# Antibody replacements at the strand face of a PepSY-like domain

The binder covers a surface of β-strands, adjoining loops and the edge of a helix on a beta-lactamase-inhibitor-like PepSY-like domain-containing protein from unclassified Sphingobacteriales. On this surface, a run of aspartates lies beside a hydrophobic stretch of isoleucine, methionine, leucine and tyrosine.

Target sequence: MKNLILLAALFLSINAFAADKNPTVSDRVLKTFNQLFADAQDVHWSSIGKYTEASFKNGDVRTRAFLDKKGVLVKTIRYYNEEGLPFDVLYKVKKAYTRHDIWGVVEVSDCKATSYRITLKDHKNWYHVDVDAQGDIMLYKKYKRADA

Starting antibody Fv: VH: QVQLQQSDAELVKPGASVKISCKASGYTFTSYFMHWVKQKPEQGLEWIGYIYPIFDTTKYNEKFKGKATLTADKSSSTAYMQLNSLTSEDSAVYFCKMGLYSYWGQGTTLTVSS VL: DIVMTQSQKFMSTSLGNRVSVTCKASQNIGMLLAWFQQKPGQSPKTLIYSASNRASGVPDRFTGSGSGTDFTLTINNVQSEDLAEYFCQQSYTGTPTFGGGTKLEIK

Structure prediction before any mutation:
């Protein structure tokens, strides 16, 4: 069972503005989007502040892409399981948490850096760990499993 | 080249507040933990807390809750630590620190004296 | 909070010797242990992370070992520039804590 509450807690970018559902999407934004995400399915558009957001599936990976008015991709947020992690990140997390299972990953990328929030579990607890762009790991939150 | 430039040494009276700054350059400020550490000559190192700007989250050592407040200005790539209700026990060197790759600021000496 | 104990507060050795700095955690922390070096008048510098991984630019003569509760920093072929204080730190819980430090003197 996937914990959608954990994923929702990680949607934190430019949330000071009311979202505009079904905005007119500029040709610049569409061109960039179609070039970068040619295989995207179930695409939903919204407008938040000065950004246009596309929410879509790319294979099994749920993705949110944020583009500016010039059609430049400024940020992505990707949701996947442990198989999607780069090897070096997966290795570091597995080495640090040898008795835990990786349940889910939230990846946030901009033009220069990628960061992760990873949900782990053991037999008693859920764990939220943050992994910064240099691979440092911090336990952010721990709480008891309801299904234990 | 990563640099963490901290504000100058402070001499303050008990009961006052101080705000120490840490300006980061040479990396993507929002994508790395920024930690704060206290060092007293005889008592070693104490972790105060961190701010993680990409998720807009902070976490504090319970010992420093109410004493320290961590903020960041993403537009200027500057982290701040405010210390309130100062006593002589707050006299120390305070470091900002970028993650496990350990780019440390130069330290800010705080002296609380009547 | 997890207490990190460095039972040897001072150590003295000669050039070329091997020295071991120990660190004990009050509970199992897996391998989430780092070692820092602080030379007189300087900010601390990371030597070892994840118990055994050398940070970039750290000489091979520094090695870390251990897991669980007992950890060791070994300095082989001690050099004069190794005059420093050495701290361990855990980050297993959400509240990192440091050992009390071990001052290494070279005679």
């Amino acid at each position: 069972m996937k914990n959608l509450i954990l994923l929702a807690a990680l949607f934190l970018s430019i949330n000071a503005f009311a979202a505009d559902k079904n905005p007119t999407v500029s040709d610049r934004v569409l061109k960039t989007f179609n070039q970068l995400f040619a295989d995207a399915q179930d695409v939903h558009w919204s407008s938040i502040g000065k950004y246009t957001e596309a929410s879509f599936k790319n294979g099994d990976v749920r993705t949110r892409a944020f583009l500016d008015k010039k059609g430049v991709l400024v940020k992505t947020i990707r949701y996947y399981n442990e198989e999607g992690l780069p090897f070096d990140v997966l290795y570091k997390v597995k080495k640090a948490y040898t008795r835990h299972d990786i349940w889910g990953v939230v990846e946030v990328s901009d033009c220069k850096a990628t960061s992760y929030r990873i949900t782990l579990k053991d037999h008693k607890n859920w764990y939220h760990v943050d992994v910064d762009a240099q691979g440092d790991i911090m336990l952010y939150k721990k709480y008891k499993r309801a299904d234990a | 080249q990563v640099q963490l430039q901290q504000s100058d040494a402070e001499l303050v009276k008990p009961g006052a507040s101080v705000k120490i700054s840490c300006k980061a350059s040479g990396y993507t400020f929002t994508s790395y933990f920024m930690h704060w550490v206290k060092q007293k000559p005889e008592q070693g190192l104490e972790w105060i807390g961190y701010i993680y700007p990409i998720f807009d989250t902070t976490k504090y050592n319970e010992k420093f809750k109410g004493k320290a407040t961590l903020t960041a200005d993403k537009s200027s790539s500057t982290a701040y630590m405010q210390l309130n209700s100062l006593t002589s026990e707050d006299s120390a060197v305070y470091f900002c620190k970028m993650g496990l790759y350990s780019y440390w600021g130069q330290g800010t000496t705080l002296t609380v004296s009547s | 909070d997890i207490v990190m104990t460095q039972s040897q507060k001072f150590m003295s050795t000669s050039l070329g010797n091997r020295v071991s700095v120990t660190c004990k955690a009050s509970q199992n922390i897996g391998m989430l242990l780092a070692w820092f070096q602080q030379k007189p008048g300087q900010s601390p510098k990371t030597l070892i992370y994840s118990a055994s991984n050398r940070a970039s630019g750290v000489p091979d003569r520094f090695t870390g070992s251990g897991s669980g509760t007992d950890f060791t920093l070994t300095i082989n072929n001690v050099q004069s520039e190794d005059l420093a204080e050495y701290f361990c730190q855990q980050s297993y819980t959400g509240t990192p804590t440091f050992g009390g430090g071990t001052k290494l003197e070279i005679k």

All structures and binding effects described here are computed, and none is measured. Residues are numbered sequentially along each chain, not by an antibody scheme. Each candidate is made from and compared with the current lead, initially the starting Fv.

## The target's loops and outer strand

The first candidate changes heavy serine 31 to tyrosine and light tyrosine 92 to arginine. The serine shares a backbone hydrogen bond with target Ala133, while light Tyr92 grazes target Tyr97 and Leu139. If these replacements are applied, binding is predicted to fall sharply. No reliable structure emerges to show which is responsible.

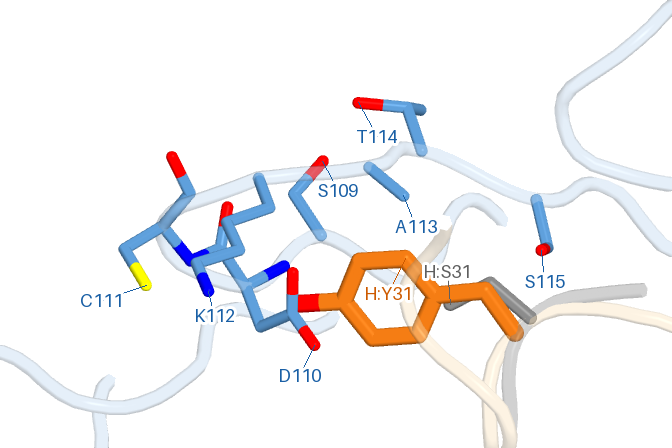
Heavy serine 31 to tyrosine is overlaid on the lead's pose near target Asp110, Lys112 and Ala113, with the old side chain gray, the new one orange and target residues blue. Each close-up shows one of several predicted models, with close polar atoms joined by dashes; the text follows the consensus of the predictions, so the two can differ.

The next candidate converts heavy threonine 57 to tryptophan and light leucine 32 to valine. The original residues rest against target Tyr140 and Ala96, respectively. Following these replacements, the modelled complex is much less stable. Its geometry is uncertain, although the large indole may crowd target Tyr140.

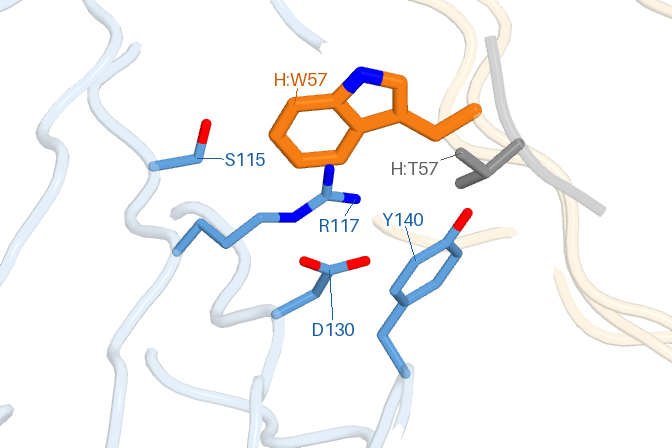
Heavy threonine 57 to tryptophan is shown with target Arg117, Asp130 and Tyr140.

Heavy tyrosine 32 to tryptophan is paired with heavy aspartate 56 to glycine. The tyrosine lies against target Ala133 and Gln134, whereas the aspartate has no persistent contact. Where both replacements are made, predicted affinity drops steeply. The binder cannot be placed confidently, but the larger ring may fit poorly against this loop.

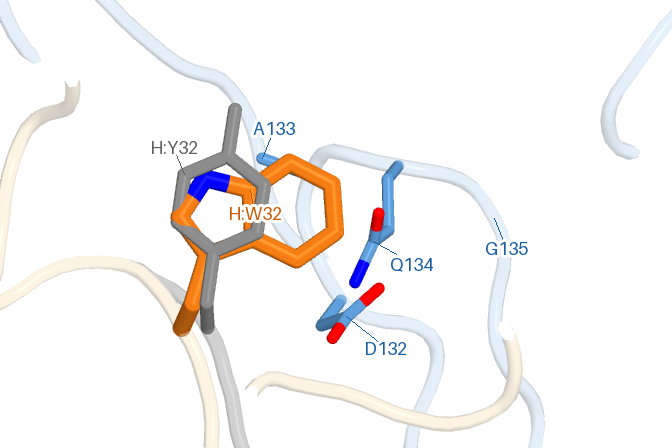
Heavy tyrosine 32 to tryptophan is superimposed on the lead's pose beside target Ala133 and Gln134.

Another candidate changes heavy tyrosine 32 to threonine, at the same loop contact, and light serine 91 to glycine, where there is no steady contact. If this pair is applied, binding is expected to go up, and the candidate becomes the current lead. Heavy Thr32 touches target Gln134 and hydrogen-bonds to it, and heavy Met98 now reaches that glutamine too. A small polar residue plausibly lets the loop settle closer, though the glycine may also contribute.

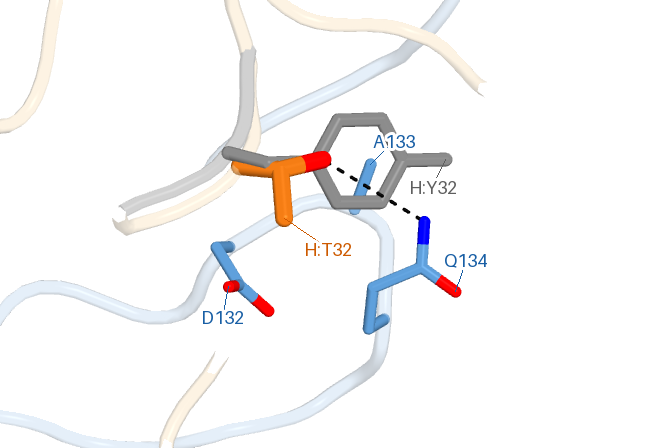
Heavy tyrosine 32 to threonine is shown with target Asp132, Ala133 and Gln134.

Heavy methionine 34 to threonine is then combined with heavy lysine 59 to phenylalanine. The methionine does not engage the target, while the lysine hydrogen-bonds to the backbone of target Leu139. Following these replacements, the complex is predicted to be more stable, and both are carried forward. Heavy Phe59 lies against target Tyr140, heavy Tyr50 takes over the backbone bond, and heavy Trp47 meets target Met138. The likely benefit is better coverage of the hydrophobic strand with its backbone still bonded, although neither replacement is tested alone.

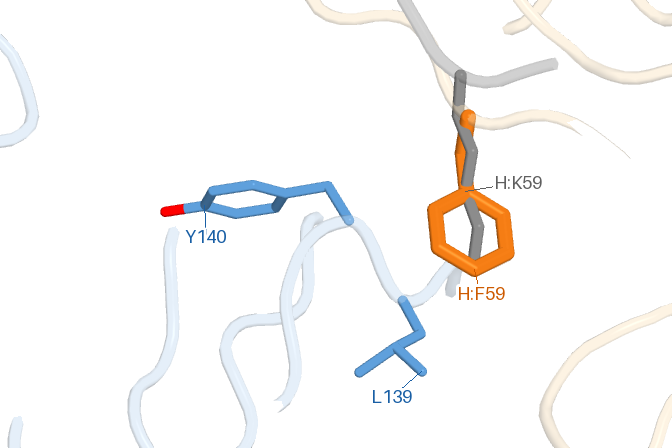
Heavy lysine 59 to phenylalanine is shown beside target Leu139 and Tyr140.

## The acidic centre and its neighbours

The next candidate changes heavy threonine 32 to tyrosine, tyrosine 52 to glutamine and phenylalanine 59 to lysine. Heavy Thr32 and Phe59 contact target Gln134 and Tyr140, respectively; heavy Tyr52 hydrogen-bonds to target Ser115 and covers Asp130 and Asp132. Where all three are made, computed affinity falls markedly. Heavy Gln52 keeps the serine bond but leaves the aspartates, and heavy Lys59 bonds to the target backbone. Heavy Tyr32 spreads across the loop, while heavy Met98 loses target Gln134. Undoing two earlier replacements probably accounts for part of the loss.

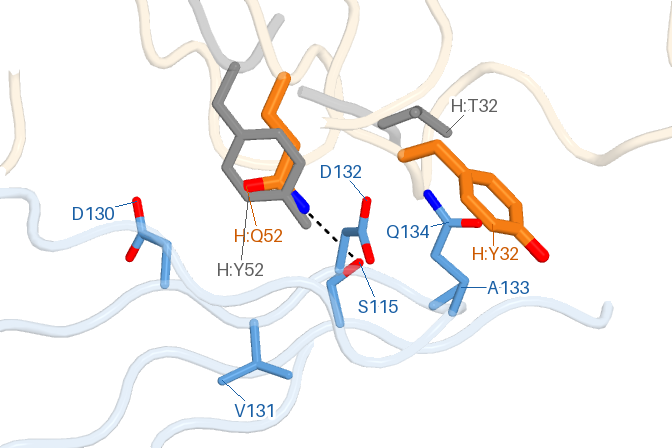
Heavy tyrosine 52 to glutamine and threonine 32 to tyrosine are shown with target Ser115, Asp130, Asp132 and Gln134.

Heavy phenylalanine 33 to methionine accompanies heavy threonine 57 to leucine and tyrosine 101 to phenylalanine. Heavy Phe33 spans target Asp130, Asp132, Asp136, Ile137 and Met138. Heavy Thr57 hydrogen-bonds to target Arg117 and touches Tyr140, and heavy Tyr101 has no regular partner. If these replacements are applied, predicted binding goes down greatly. No dependable pose results, but losing the central ring and the threonine hydroxyl could both matter.

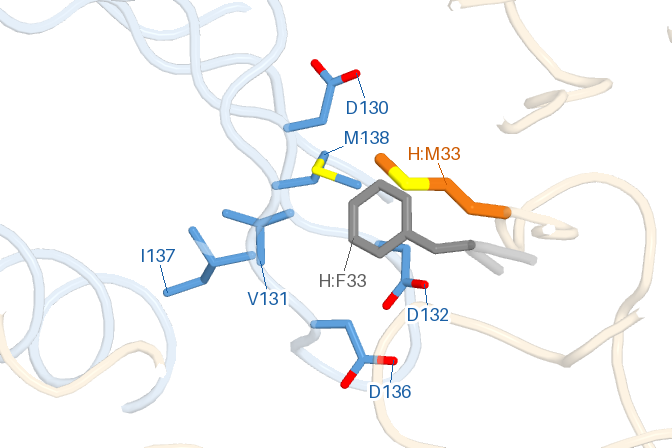
Heavy phenylalanine 33 to methionine is shown among target Asp130, Asp132, Asp136 and Met138.

A further candidate changes that central heavy phenylalanine 33 to tryptophan, heavy histidine 35 to valine and light threonine 93 to isoleucine. The histidine contacts target Met138, and the threonine brushes target Tyr97. Following these replacements, the computed complex is far less stable. Heavy Trp33 covers the same residues but lacks the backbone hydrogen bond to target Asp132. Heavy Val35 loses target Met138, heavy Thr32 loses target Gln134, and heavy Tyr50 loses its backbone partner. New contacts, including light Ile93 with target Leu139, apparently cannot offset a disturbed centre.

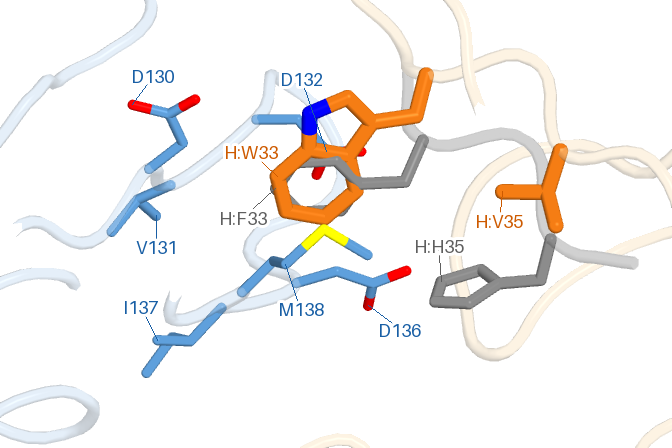
Heavy phenylalanine 33 to tryptophan and histidine 35 to valine are shown with target Asp132, Asp136 and Met138.

Heavy tyrosine 50 to arginine is paired with heavy glycine 99 to arginine. The tyrosine rests on target Met138 and bonds to the Leu139 backbone, while the glycine just reaches target Asp136. Where both are made, expected affinity declines severely, and the pose is unresolved. Although the nearby target surface is acidic, there may be too little room for these long, charged side chains.

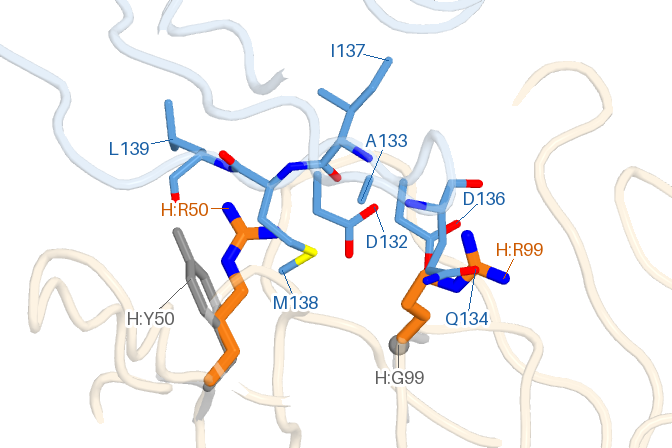
Heavy tyrosine 50 to arginine and glycine 99 to arginine are overlaid on the lead's pose near target Asp136, Met138 and Leu139.

## The glutamine loop and inner strands

The next candidate converts heavy threonine 32 to valine and heavy phenylalanine 55 to tyrosine. The threonine hydrogen-bonds to target Gln134, and the phenylalanine lies over target Val108, Arg117 and Asp130. If this pair is applied, binding is predicted to go down. Heavy Val32 still touches the glutamine but has no hydroxyl to bond with it. Heavy Tyr55 leaves target Val108 and bonds to target Ser115 in place of heavy Tyr52, so its new hydrogen bond seems merely to displace an existing one.

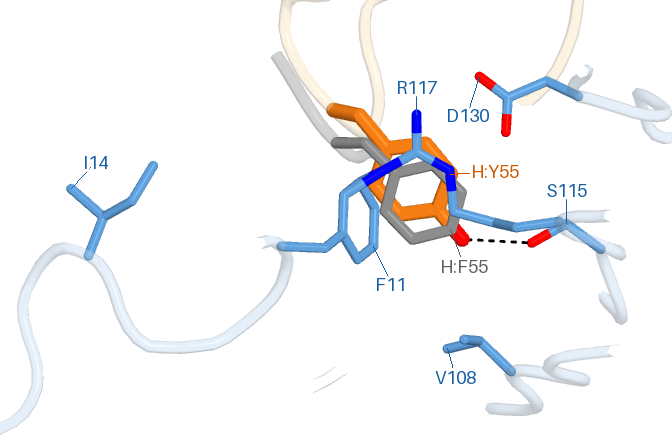
Heavy phenylalanine 55 to tyrosine is shown with target Val108, Ser115, Arg117 and Asp130.

Heavy threonine 32 to isoleucine and heavy tyrosine 50 to tryptophan alter the residues bonded to target Gln134 and Leu139, respectively. Following these replacements, the predicted complex is much less stable. No trustworthy structure is available, but each change adds bulk and removes a bonding hydroxyl, which may explain the loss.

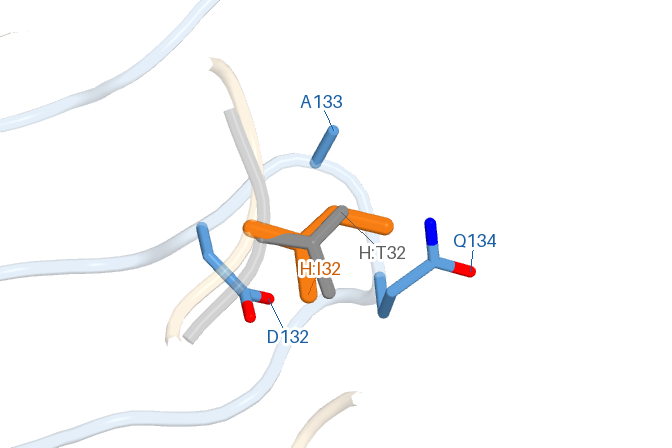
Heavy threonine 32 to isoleucine is superimposed on the lead's pose beside target Asp132, Ala133 and Gln134.

Another candidate changes heavy phenylalanine 33 to aspartate, phenylalanine 55 to methionine and tyrosine 101 to glutamine. The phenylalanines cover the target's aspartates and the area around its Arg117, while the tyrosine makes no lasting contact. Where these replacements are made, modelled affinity plunges. The binder's placement is uncertain, but the target's aspartates would probably repel heavy Asp33.

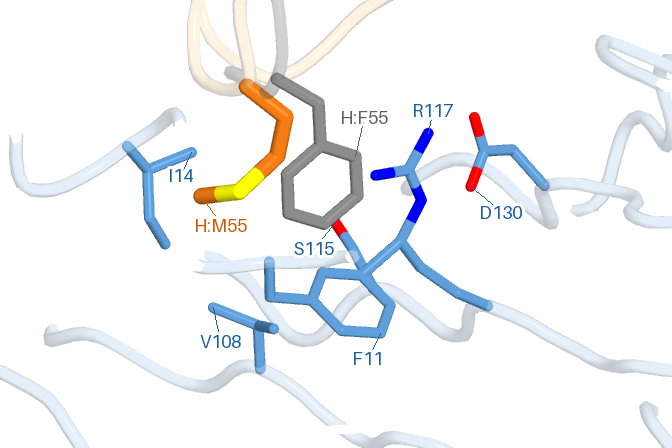
Heavy phenylalanine 55 to methionine is overlaid on the lead's pose near target Val108, Arg117 and Asp130.

The same rings change in a candidate taking heavy phenylalanine 33 to histidine, phenylalanine 55 to valine and methionine 98 to asparagine. The methionine touches target Gln134. If this set is applied, computed binding goes down sharply, with no well-defined pose. All three side chains become smaller or more polar, so reduced hydrophobic burial is a plausible cause.

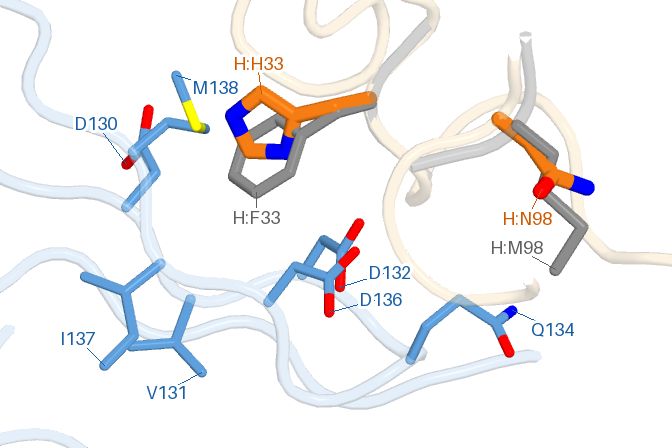
Heavy phenylalanine 33 to histidine and methionine 98 to asparagine are placed on the lead's pose near target Asp132, Gln134 and Met138.

Heavy tyrosine 52 to tryptophan is combined with heavy isoleucine 54 to phenylalanine and phenylalanine 59 to lysine. Heavy Tyr52 engages target Ser115, Asp130 and Asp132, heavy Ile54 skims the same serine, and heavy Phe59 meets target Tyr140. Following these replacements, the complex is expected to be far less stable. Heavy Trp52 covers target Ser115 without bonding to it, heavy Phe54 reaches target Lys75 and Val108, and heavy Lys59 bonds to the outer strand's backbone. Heavy Phe33, Trp47 and Tyr50 each lose an interaction along target Ile137 to Leu139, suggesting a poorer fit to that strand.

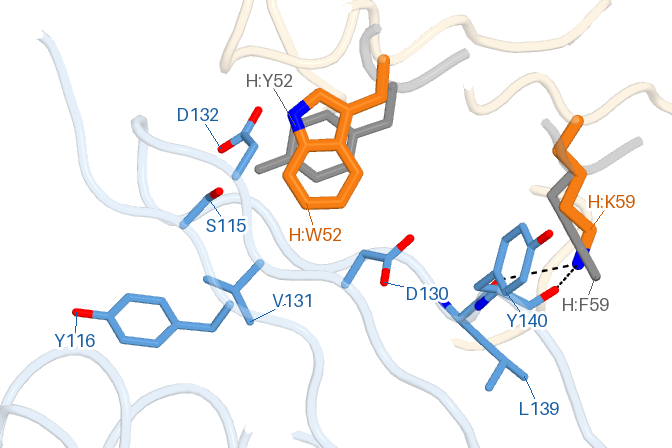
Heavy tyrosine 52 to tryptophan and phenylalanine 59 to lysine are shown with target Ser115, Asp130, Leu139 and Tyr140.

A further candidate changes heavy tyrosine 52 to alanine, light glycine 91 to serine and light threonine 93 to serine. The tyrosine contacts target Ser115, Asp130 and Asp132, the glycine has no steady partner, and the threonine grazes target Tyr97. Where these replacements are made, predicted affinity climbs, and the candidate becomes the current lead.

Heavy Ala52 and light Ser93 make no persistent contact, and light Ser91 only brushes target Ile137. However, heavy Tyr50 now hydrogen-bonds to target Asp130, heavy Thr30 bonds to target Asp110, and heavy Ile54 meets target Val108. Heavy Thr32 and Phe33 lose their hydrogen bonds, and the latter leaves target Asp136. Removing the ring may let its neighbours settle more favorably, although the light-chain replacements could share the credit.

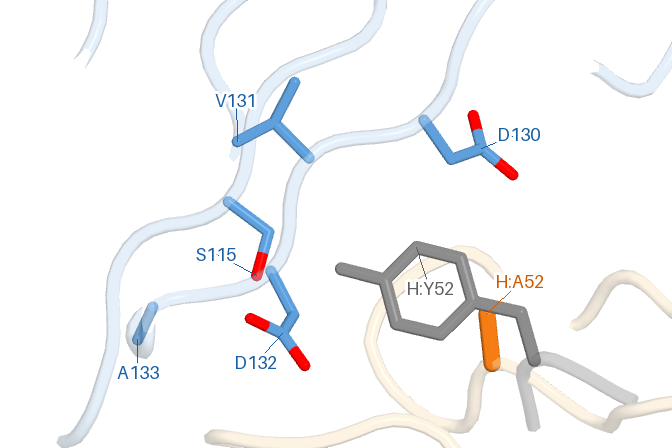
Heavy tyrosine 52 to alanine is shown with target Ser115, Asp130 and Asp132.

## The whole interface

This last candidate is the best overall and is predicted to bind far better than the starting Fv. It carries heavy Thr32, Thr34, Ala52 and Phe59 and light Ser93, with light position 91 restored to serine.

Final sequence: VH: QVQLQQSDAELVKPGASVKISCKASGYTFTSTFTHWVKQKPEQGLEWIGYIAPIFDTTFYNEKFKGKATLTADKSSSTAYMQLNSLTSEDSAVYFCKMGLYSYWGQGTTLTVSS VL: DIVMTQSQKFMSTSLGNRVSVTCKASQNIGMLLAWFQQKPGQSPKTLIYSASNRASGVPDRFTGSGSGTDFTLTINNVQSEDLAEYFCQQSYSGTPTFGGGTKLEIK

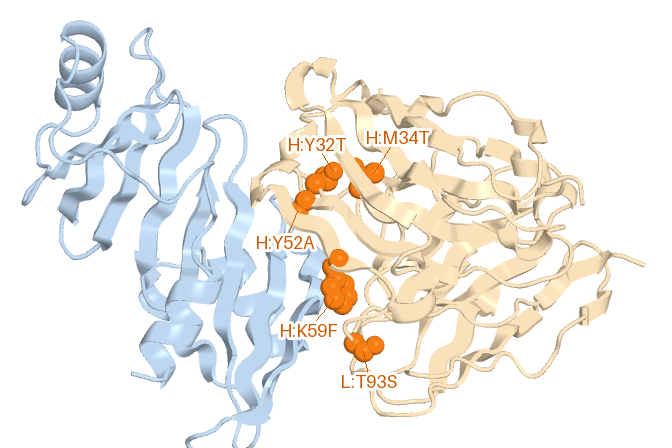
The final complex is shown with the target pale blue, the binder pale orange and side chains that differ from the start as orange spheres.

The predictions favor aromatic residues across the target's strands: heavy Phe33 over target Asp130 to Asp132, heavy Phe55 over target Val108 and Arg117, and heavy Phe59 against target Tyr140. Heavy Tyr50 supplies a hydrogen bond and joins heavy His35, Trp47 and Leu100 around target Met138, while the light chain covers target Lys95 to Tyr97. Smaller side chains appear preferable beside these rings, with threonine at heavy 32 facing target Gln134 and alanine at heavy 52.

The predictions disfavor candidates that replace heavy Phe33, Tyr50 or Phe55, return lysine to heavy 59, put a bulky or nonpolar residue at heavy 32, or add charge at the centre. Because every candidate combines replacements, these preferences for individual positions remain inferences.